# Minibinder substitutions against prefoldin subunit 6

The target is prefoldin subunit 6 from Oomycota.

Target sequence: MAELKDQVEAEMTRYRALQDEVQVLASQRQTYAQQANENGMVKTELELLDDEARVYKLVGPVLLKQDADEAKTNVNKRLEFINNELSKVNTKIENKEKEAIGIRSNISSMQMDMQKRAAEAAKSAVAAQ

Starting binder sequence: MSKETLTKAFLQAVAEIQKFLQEEFKEESKDMDDEEKEMLQLQLQFQFFSMVVELAEIFKEAS

Predicted structure:
Amino acid sequence: MAELKDQVEAEMTRYRALQDEVQVLASQRQTYAQQANENGMVKTELELLDDEARVYKLVGPVLLKQDADEAKTNVNKRLEFINNELSKVNTKIENKEKEAIGIRSNISSMQMDMQKRAAEAAKSAVAAQ
Amino acid sequence: MSKETLTKAFLQAVAEIQKFLQEEFKEESKDMDDEEKEMLQLQLQFQFFSMVVELAEIFKEAS
């Protein structure tokens, strides 16, 4: 009786902790998604400037082209990093949600077992009168 | 005390437990979404059945 109550409370506590962890991960995911959007806009602007600079670079020094190419490479590396981090966060969320489903199933099973015990106990108490 | 009187007392006690837990659900669920309400309902259902088992044991010992 007390042990089963403690067991259910432990499962409930873990379930709540998982939901909190998912909330933190979802916030991190939102931050990475915003960074990806911002770097994507920078990438687009760099591509537009490169097209415009083709006319002016025929007159200017080679060093300006190297700086623009380096900026594109850096933005692409950042996007690759951000997308990898998004993939990792999504996997963590999926795994924690799977664990939460299992805990919910455990709690439902324990409730059904206790319902059966309560019905049998009530029958026995009435019959024993 | 007759068997009918003890049985009535037991069933009345079960009904009072149920009423108490329904009032707890009403108070605690006011600001909850549907998933939170469902989880609270499972918790309180378990508590209800646990209390009924304990009550039944008390009535068996008193008889």
């Amino acid at each position: 009786m007390a042990e089963l109550k403690d067991q259910v409370e432990a499962e409930m506590t873990r379930y709540r902790a998982l939901q909190d962890e998912v909330q933190v991960l979802a916030s991190q995911r939102q931050t990475y998604a915003q960074q990806a959007n911002e770097n994507g806009m920078v990438k687009t602007e760099l591509e537009l400037l490169d097209d415009e600079a083709r006319v002016y670079k025929l007159v200017g020094p080679v060093l300006l082209k190297q700086d623009a190419d380096e900026a594109k490479t850096n933005v692409n590396k950042r996007l690759e990093f951000i997308n990898n981090e998004l993939s990792k966060v999504n996997t963590k969320i999926e795994n924690k949600e799977k664990e939460a489903i299992g805990i919910r199933s455990n709690i439902s099973s324990m409730q059904m077992d206790m319902q059966k015990r309560a019905a049998e106990a009530a029958k026995s108490a009435v019959a024993a009168q | 005390m007759s068997k009918e009187t003890l049985t009535k007392a037991f069933l009345q006690a079960v009904a009072e437990i149920q009423k108490f837990l329904q009032e707890e659900f009403k108070e605690e669920s006011k600001d909850m979404d549907d998933e939170e309400k469902e989880m609270l309902q499972l918790q309180l259902q378990f508590q209800f059945f646990s209390m009924v088992v304990e009550l039944a044991e008390i009535f068996k010992e008193a008889s």

All structures and outcomes here are computed predictions, not experimental measurements.

## F10Y/F49Q

The F10Y/F49Q design scores below the starting binder, which remains the current lead. In the lead, Phe10 on the first helix lies against target Ala122, Ala125 and Val126, while Phe49 on the second covers target Met114, Gln115 and Ala118. Both replacements add polarity, which may suit these largely nonpolar patches less well. The new complex is too uncertain to interpret, however, and neither substitution can be blamed alone.

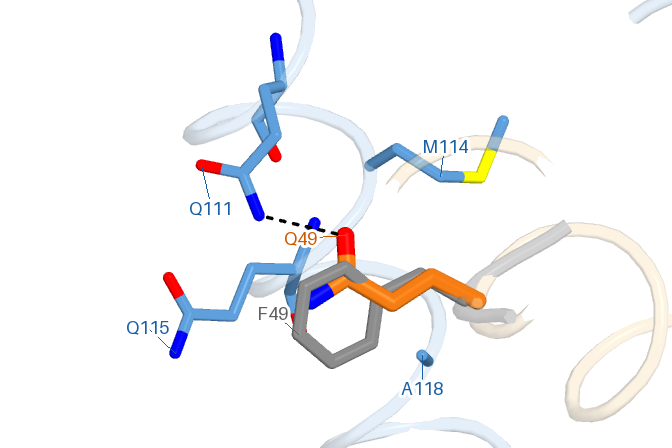
F49Q, with the old side chain in gray, the new one in orange, and target Gln111, Met114, Gln115 and Ala118 in blue. Dashes in these pictures mark polar contacts in a single prediction; the text counts only contacts that most of the models share.

## E38F

With E38F, the design scores above the starting binder and becomes the current lead. Binder Glu38, on the second helix, forms a salt bridge with target Arg104. Phe38 rests against that arginine instead, and binder Glu35 takes over the salt bridge. The likely benefit is added packing with the charge still paired, although binder Phe46 loses contact with target Leu4.

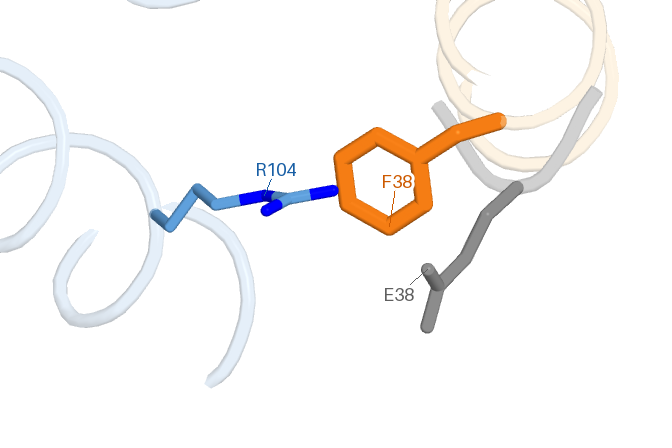
E38F beside target Arg104.

## F10K

F10K scores far below the current lead. Binder Phe10 touches target Ala122 in the lead, whereas the lysine variant cannot be placed reliably on the target. A charged, flexible side chain is probably a poor replacement for a ring on this nonpolar stretch of helix.

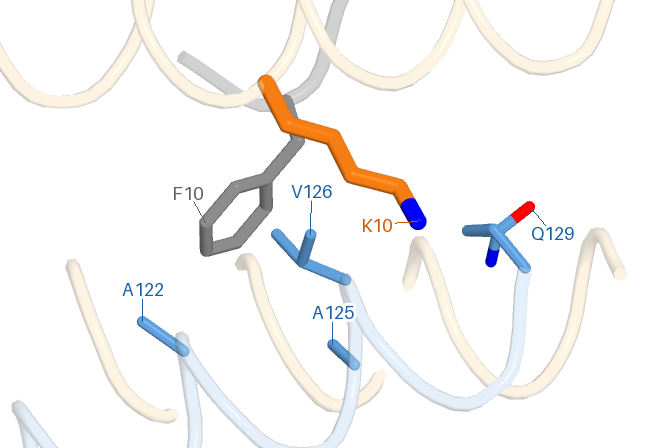
F10K with target Ala122, Ala125, Val126 and Gln129.

## A56E

The design carrying A56E scores far below the current lead. Binder Ala56 meets target Ala121, a pairing of small side chains that lets helices approach closely. No dependable arrangement emerges with glutamate, whose size and charge may both be hard to accommodate there.

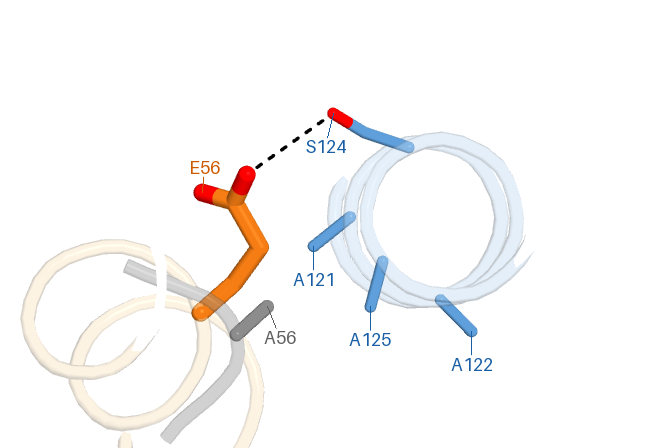
A56E near target Ala121, Ala122, Ser124 and Ala125.

## V52Y

V52Y puts the design far below the current lead. Binder Val52 sits against target Ala118, and with tyrosine the binder's placement becomes uncertain. The ring plausibly needs more room than this part of the interface offers.

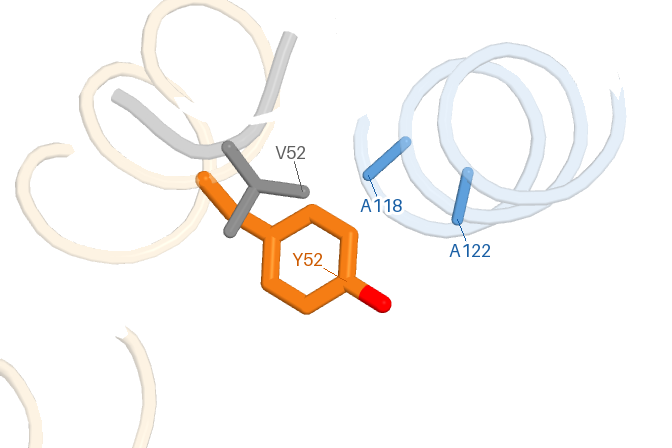
V52Y with target Ala118 and Ala122.

## F59L

F59L scores above the current lead and is carried forward. Near the end of the binder's second helix, Phe59 only grazes target Gln129. Leu59 settles against target Ala125 and Gln129 and adds a backbone hydrogen bond to the latter. The smaller hydrophobic side chain appears to fit the target's C-terminal end more closely.

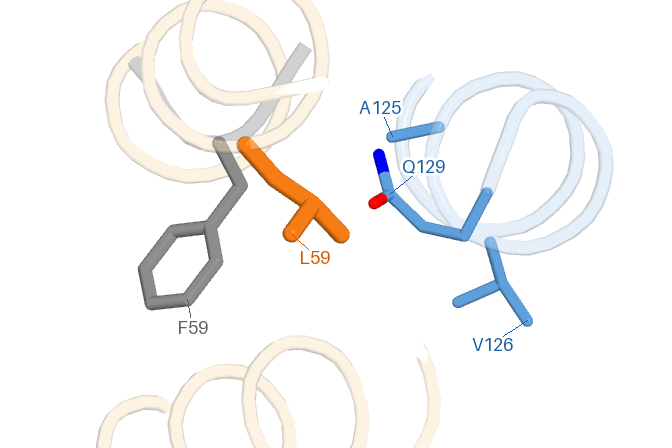
F59L alongside target Ala125, Val126 and Gln129.

## M39L/F49N

Together, M39L/F49N score about level with the current lead and are not kept. Binder Leu39 retains methionine's contacts with target Met12 and Tyr15 and also reaches Arg16. Binder Asn49 meets target Met114, Gln115 and Ala118, as phenylalanine does. The preserved contacts may explain the tie, though opposing effects could also cancel.

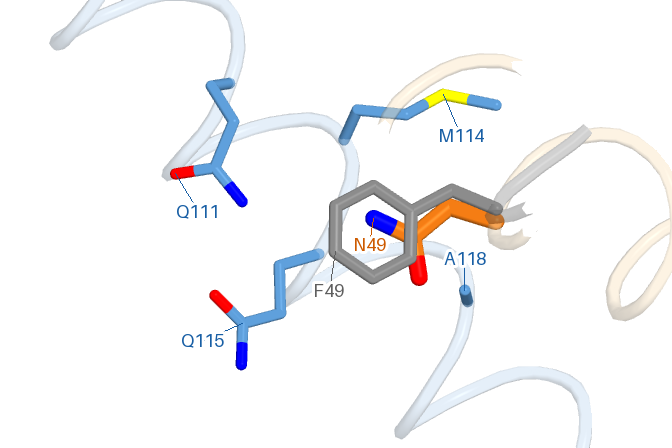
F49N with target Gln111, Met114, Gln115 and Ala118.

## F46M/S50E

The F46M/S50E design scores above the current lead and replaces it. Binder Phe46 contacts target Val8, Met110, Gln111 and Met114; Met46 keeps Val8 and Met114 and trades the others for Lys5. Binder Ser50 hardly reaches target Met114, whereas Glu50 lies along target Lys5 and forms a salt bridge with it. The gain could come from the charge pair, the flexible methionine or both.

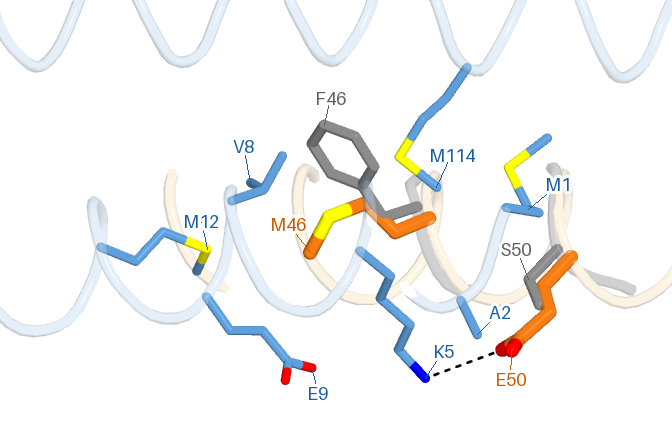
F46M/S50E among target residues including Lys5, Val8 and Met114.

## E35A

E35A scores about the same as the current lead, which stays in place. Binder Glu35 touches and hydrogen-bonds to target Tyr15 and pairs with target Arg104. Alanine gives up both polar interactions but contacts target Tyr15 and Gln19, while binder Phe38 gains target Tyr15 and Ile107. The added packing may offset the lost bonds.

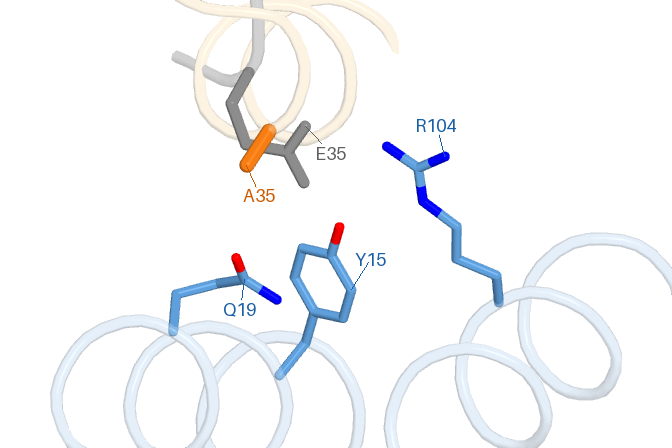
E35A with target Tyr15, Gln19 and Arg104.

## E35D/L42V

E35D/L42V lifts the design above the current lead, and both substitutions are kept. Binder Asp35 preserves the hydrogen bond to target Tyr15 and the salt bridge to Arg104, and adds contact with Gln19. Binder Val42 retains leucine's contacts with target Met12, Ile107 and Gln111 and gains a backbone hydrogen bond to Gln111.

Elsewhere, binder Phe38 picks up target Tyr15 and Ile107, and binder Ser63 loses a hydrogen bond to target Gln129. The shorter side chains may allow closer packing while keeping the polar bonds at position 35, but their contributions cannot be separated.

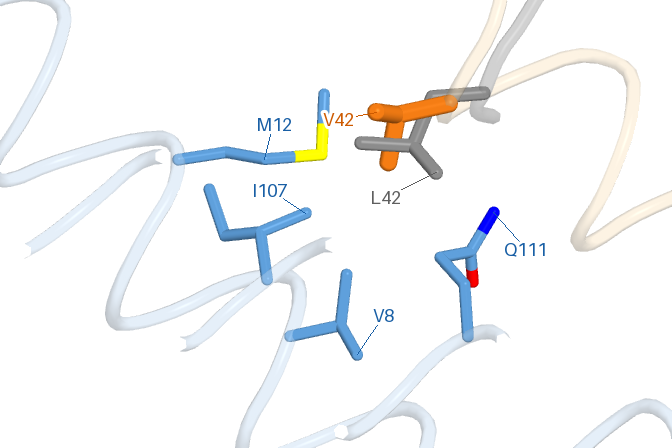
L42V amid target Val8, Met12, Ile107 and Gln111.

## Q47E/V53I

The Q47E/V53I design scores on a par with the current lead and is set aside. Binder position 47 makes no consistent target contact as either glutamine or glutamate. Binder Ile53 keeps valine's contact with target Ala118 and extends to Met1, with no evident net benefit.

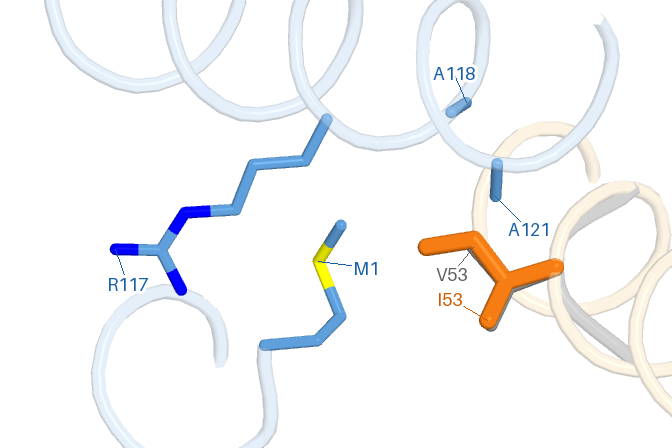
V53I near target Met1, Arg117, Ala118 and Ala121.

## F49N

On its own, F49N scores roughly even with the current lead and is not adopted. Binder Asn49 holds on to target Gln115 and Ala118 but loses phenylalanine's contact with Met114. An aromatic ring therefore seems dispensable here. This casts some suspicion on F10Y in the earlier F10Y/F49Q pair, although glutamine need not behave like asparagine.

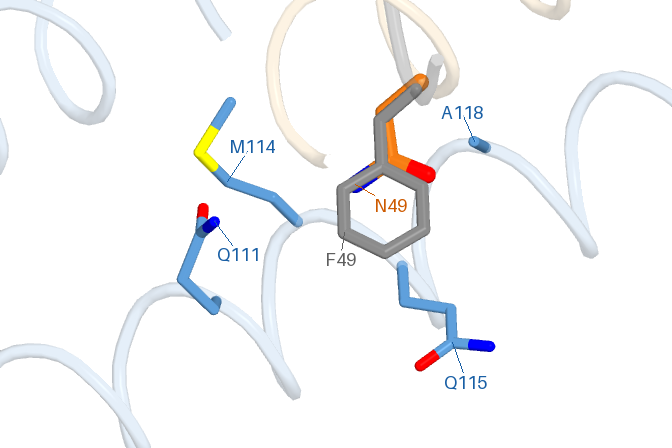
F49N beside target Gln111, Met114, Gln115 and Ala118.

## V53I

V53I alone scores far below the current lead. The binder is modelled in a different position, with its residue 53 against target Glu97 instead of Ala118. Simple crowding is an incomplete explanation, since the same isoleucine is tolerated alongside Q47E. The contacts do not reveal why the two designs differ.

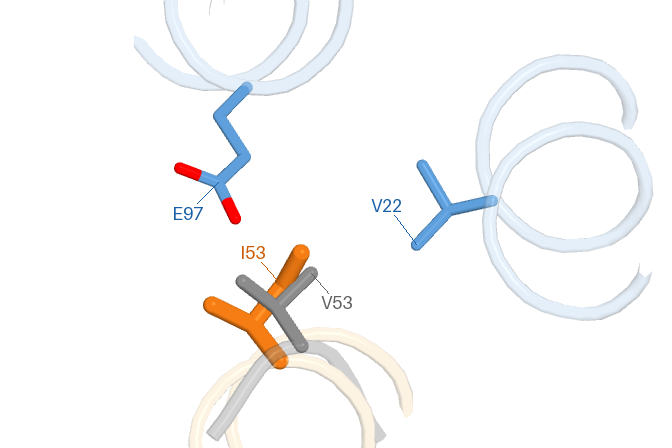
V53I with target Val22 and Glu97, the previous binder overlaid on this design's pose.

## T7I/S63A

T7I/S63A leaves the design about level with the current lead, so neither substitution is retained. Binder Ile7 keeps threonine's contact with target Val126 and adds Gln129. At the binder's C terminus, Ala63 keeps serine's contact with target Gln129 and adds Ala128. Extra contact at this probably mobile tip seems to count for little.

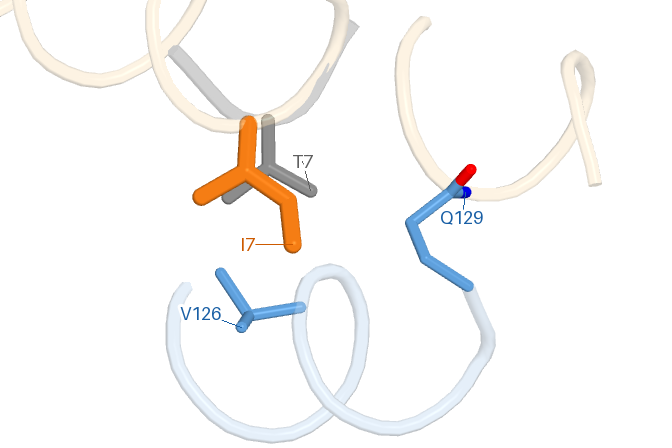
T7I next to target Val126 and Gln129.

## F38V

With F38V, the design scores far below the current lead. Binder Phe38 spans target Tyr15, Arg104 and Ile107, while valine only brushes Arg104. Binder Asp35 also loses its packing against target Tyr15 and Gln19, and binder Met39 loses target Arg16. The large ring appears to bridge the target's helices and help seat its own neighbours.

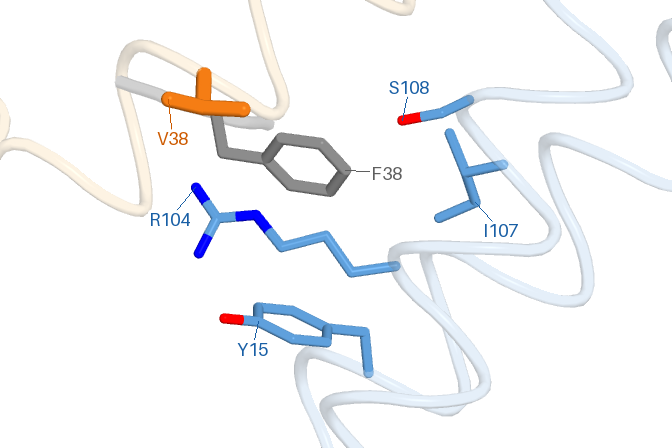
F38V with target Tyr15, Arg104, Ile107 and Ser108.

## L6I/V42L

The L6I/V42L pair scores below the current lead. Binder Ile6 makes fuller contact with target Gln129 than Leu6 does. Binder Leu42 keeps all of valine's contacts, including the backbone hydrogen bond to target Gln111, and binder Met46 gains target Met12. However, binder Phe38 loses target Ile107, and binder Leu59 loses target Val126. A small shift along the interface may be responsible, but it cannot be assigned to either substitution.

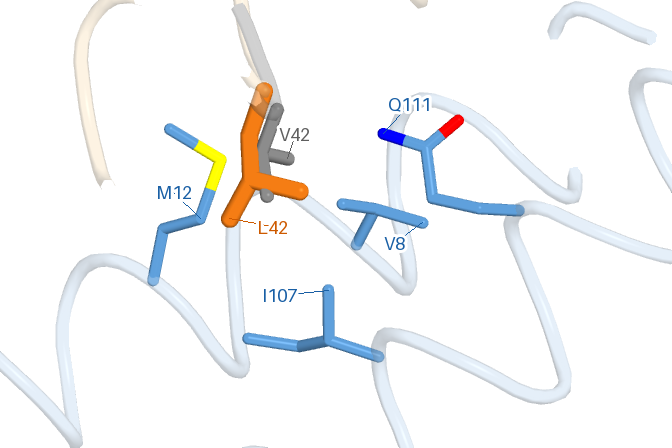
V42L among target Val8, Met12, Ile107 and Gln111.

## D35N/M39G

D35N/M39G scores much the same as the current lead and is not carried forward. Binder Asn35 loses the salt bridge to target Arg104 but hydrogen-bonds to both Tyr15 and Gln19. Binder Met39 covers target Met12, Tyr15 and Arg16, whereas glycine scarcely reaches Met12. New packing of binder Phe38 against target Met12, and of binder Gln45 against target Gln111, may help compensate.

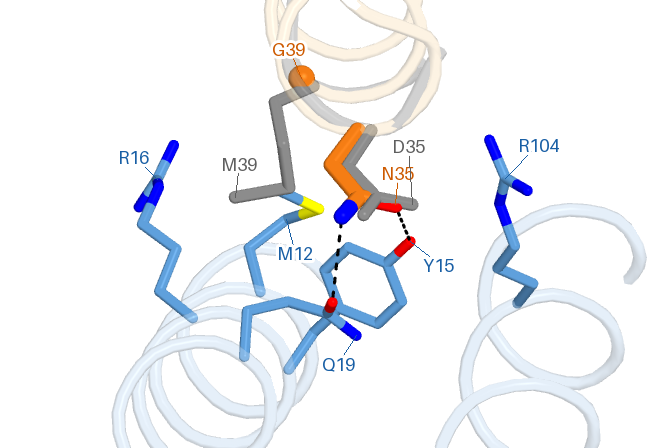
D35N/M39G with target Met12, Tyr15, Arg16, Gln19 and Arg104.

## E35D/E38F/L42V/F46M/S50E/F59L

The best design overall carries E35D/E38F/L42V/F46M/S50E/F59L. It scores far above the starting binder, and its interface is predicted with confidence.

Final binder sequence: MSKETLTKAFLQAVAEIQKFLQEEFKEESKDMDDDEKFMLQVQLQMQFFEMVVELAEILKEAS

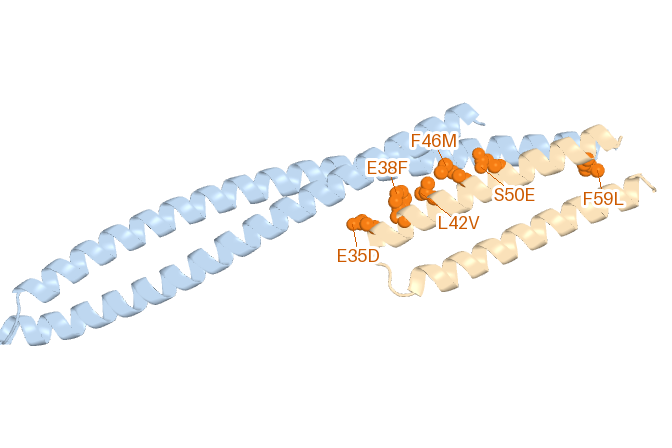
The whole final complex, with the target in pale blue, the binder in pale orange and the substituted side chains as orange spheres.

## What this target wants from a binder

The predictions favor a binder whose second helix lies along both target helices. At one end, they favor a large ring at binder position 38, spanning target Tyr15, Arg104 and Ile107. Binder Asp35 and Val42 are favored as a pair, the first bonding to target Tyr15 and Arg104 and the second fitting against Met12, Ile107 and Gln111. Binder Met46 and Glu50 are likewise favored together, placing a flexible hydrophobic group by target Val8 and Met114 and a negative charge by Lys5.

Along the target's alanine-rich end, the predictions favor compact nonpolar residues at binder positions 52, 53 and 56, leucine at 59, and Phe10 from the first helix. Binder positions 35, 39 and 49 accept varied side chains in the combinations tested, and added contacts from positions 7 and 63 bring no clear gain.

The changes to avoid, by these predictions, are lysine at binder position 10, valine at 38, tyrosine at 52 and glutamate at 56, along with the pairs F10Y/F49Q and L6I/V42L. Isoleucine at 53 is risky, being tolerated here only together with Q47E.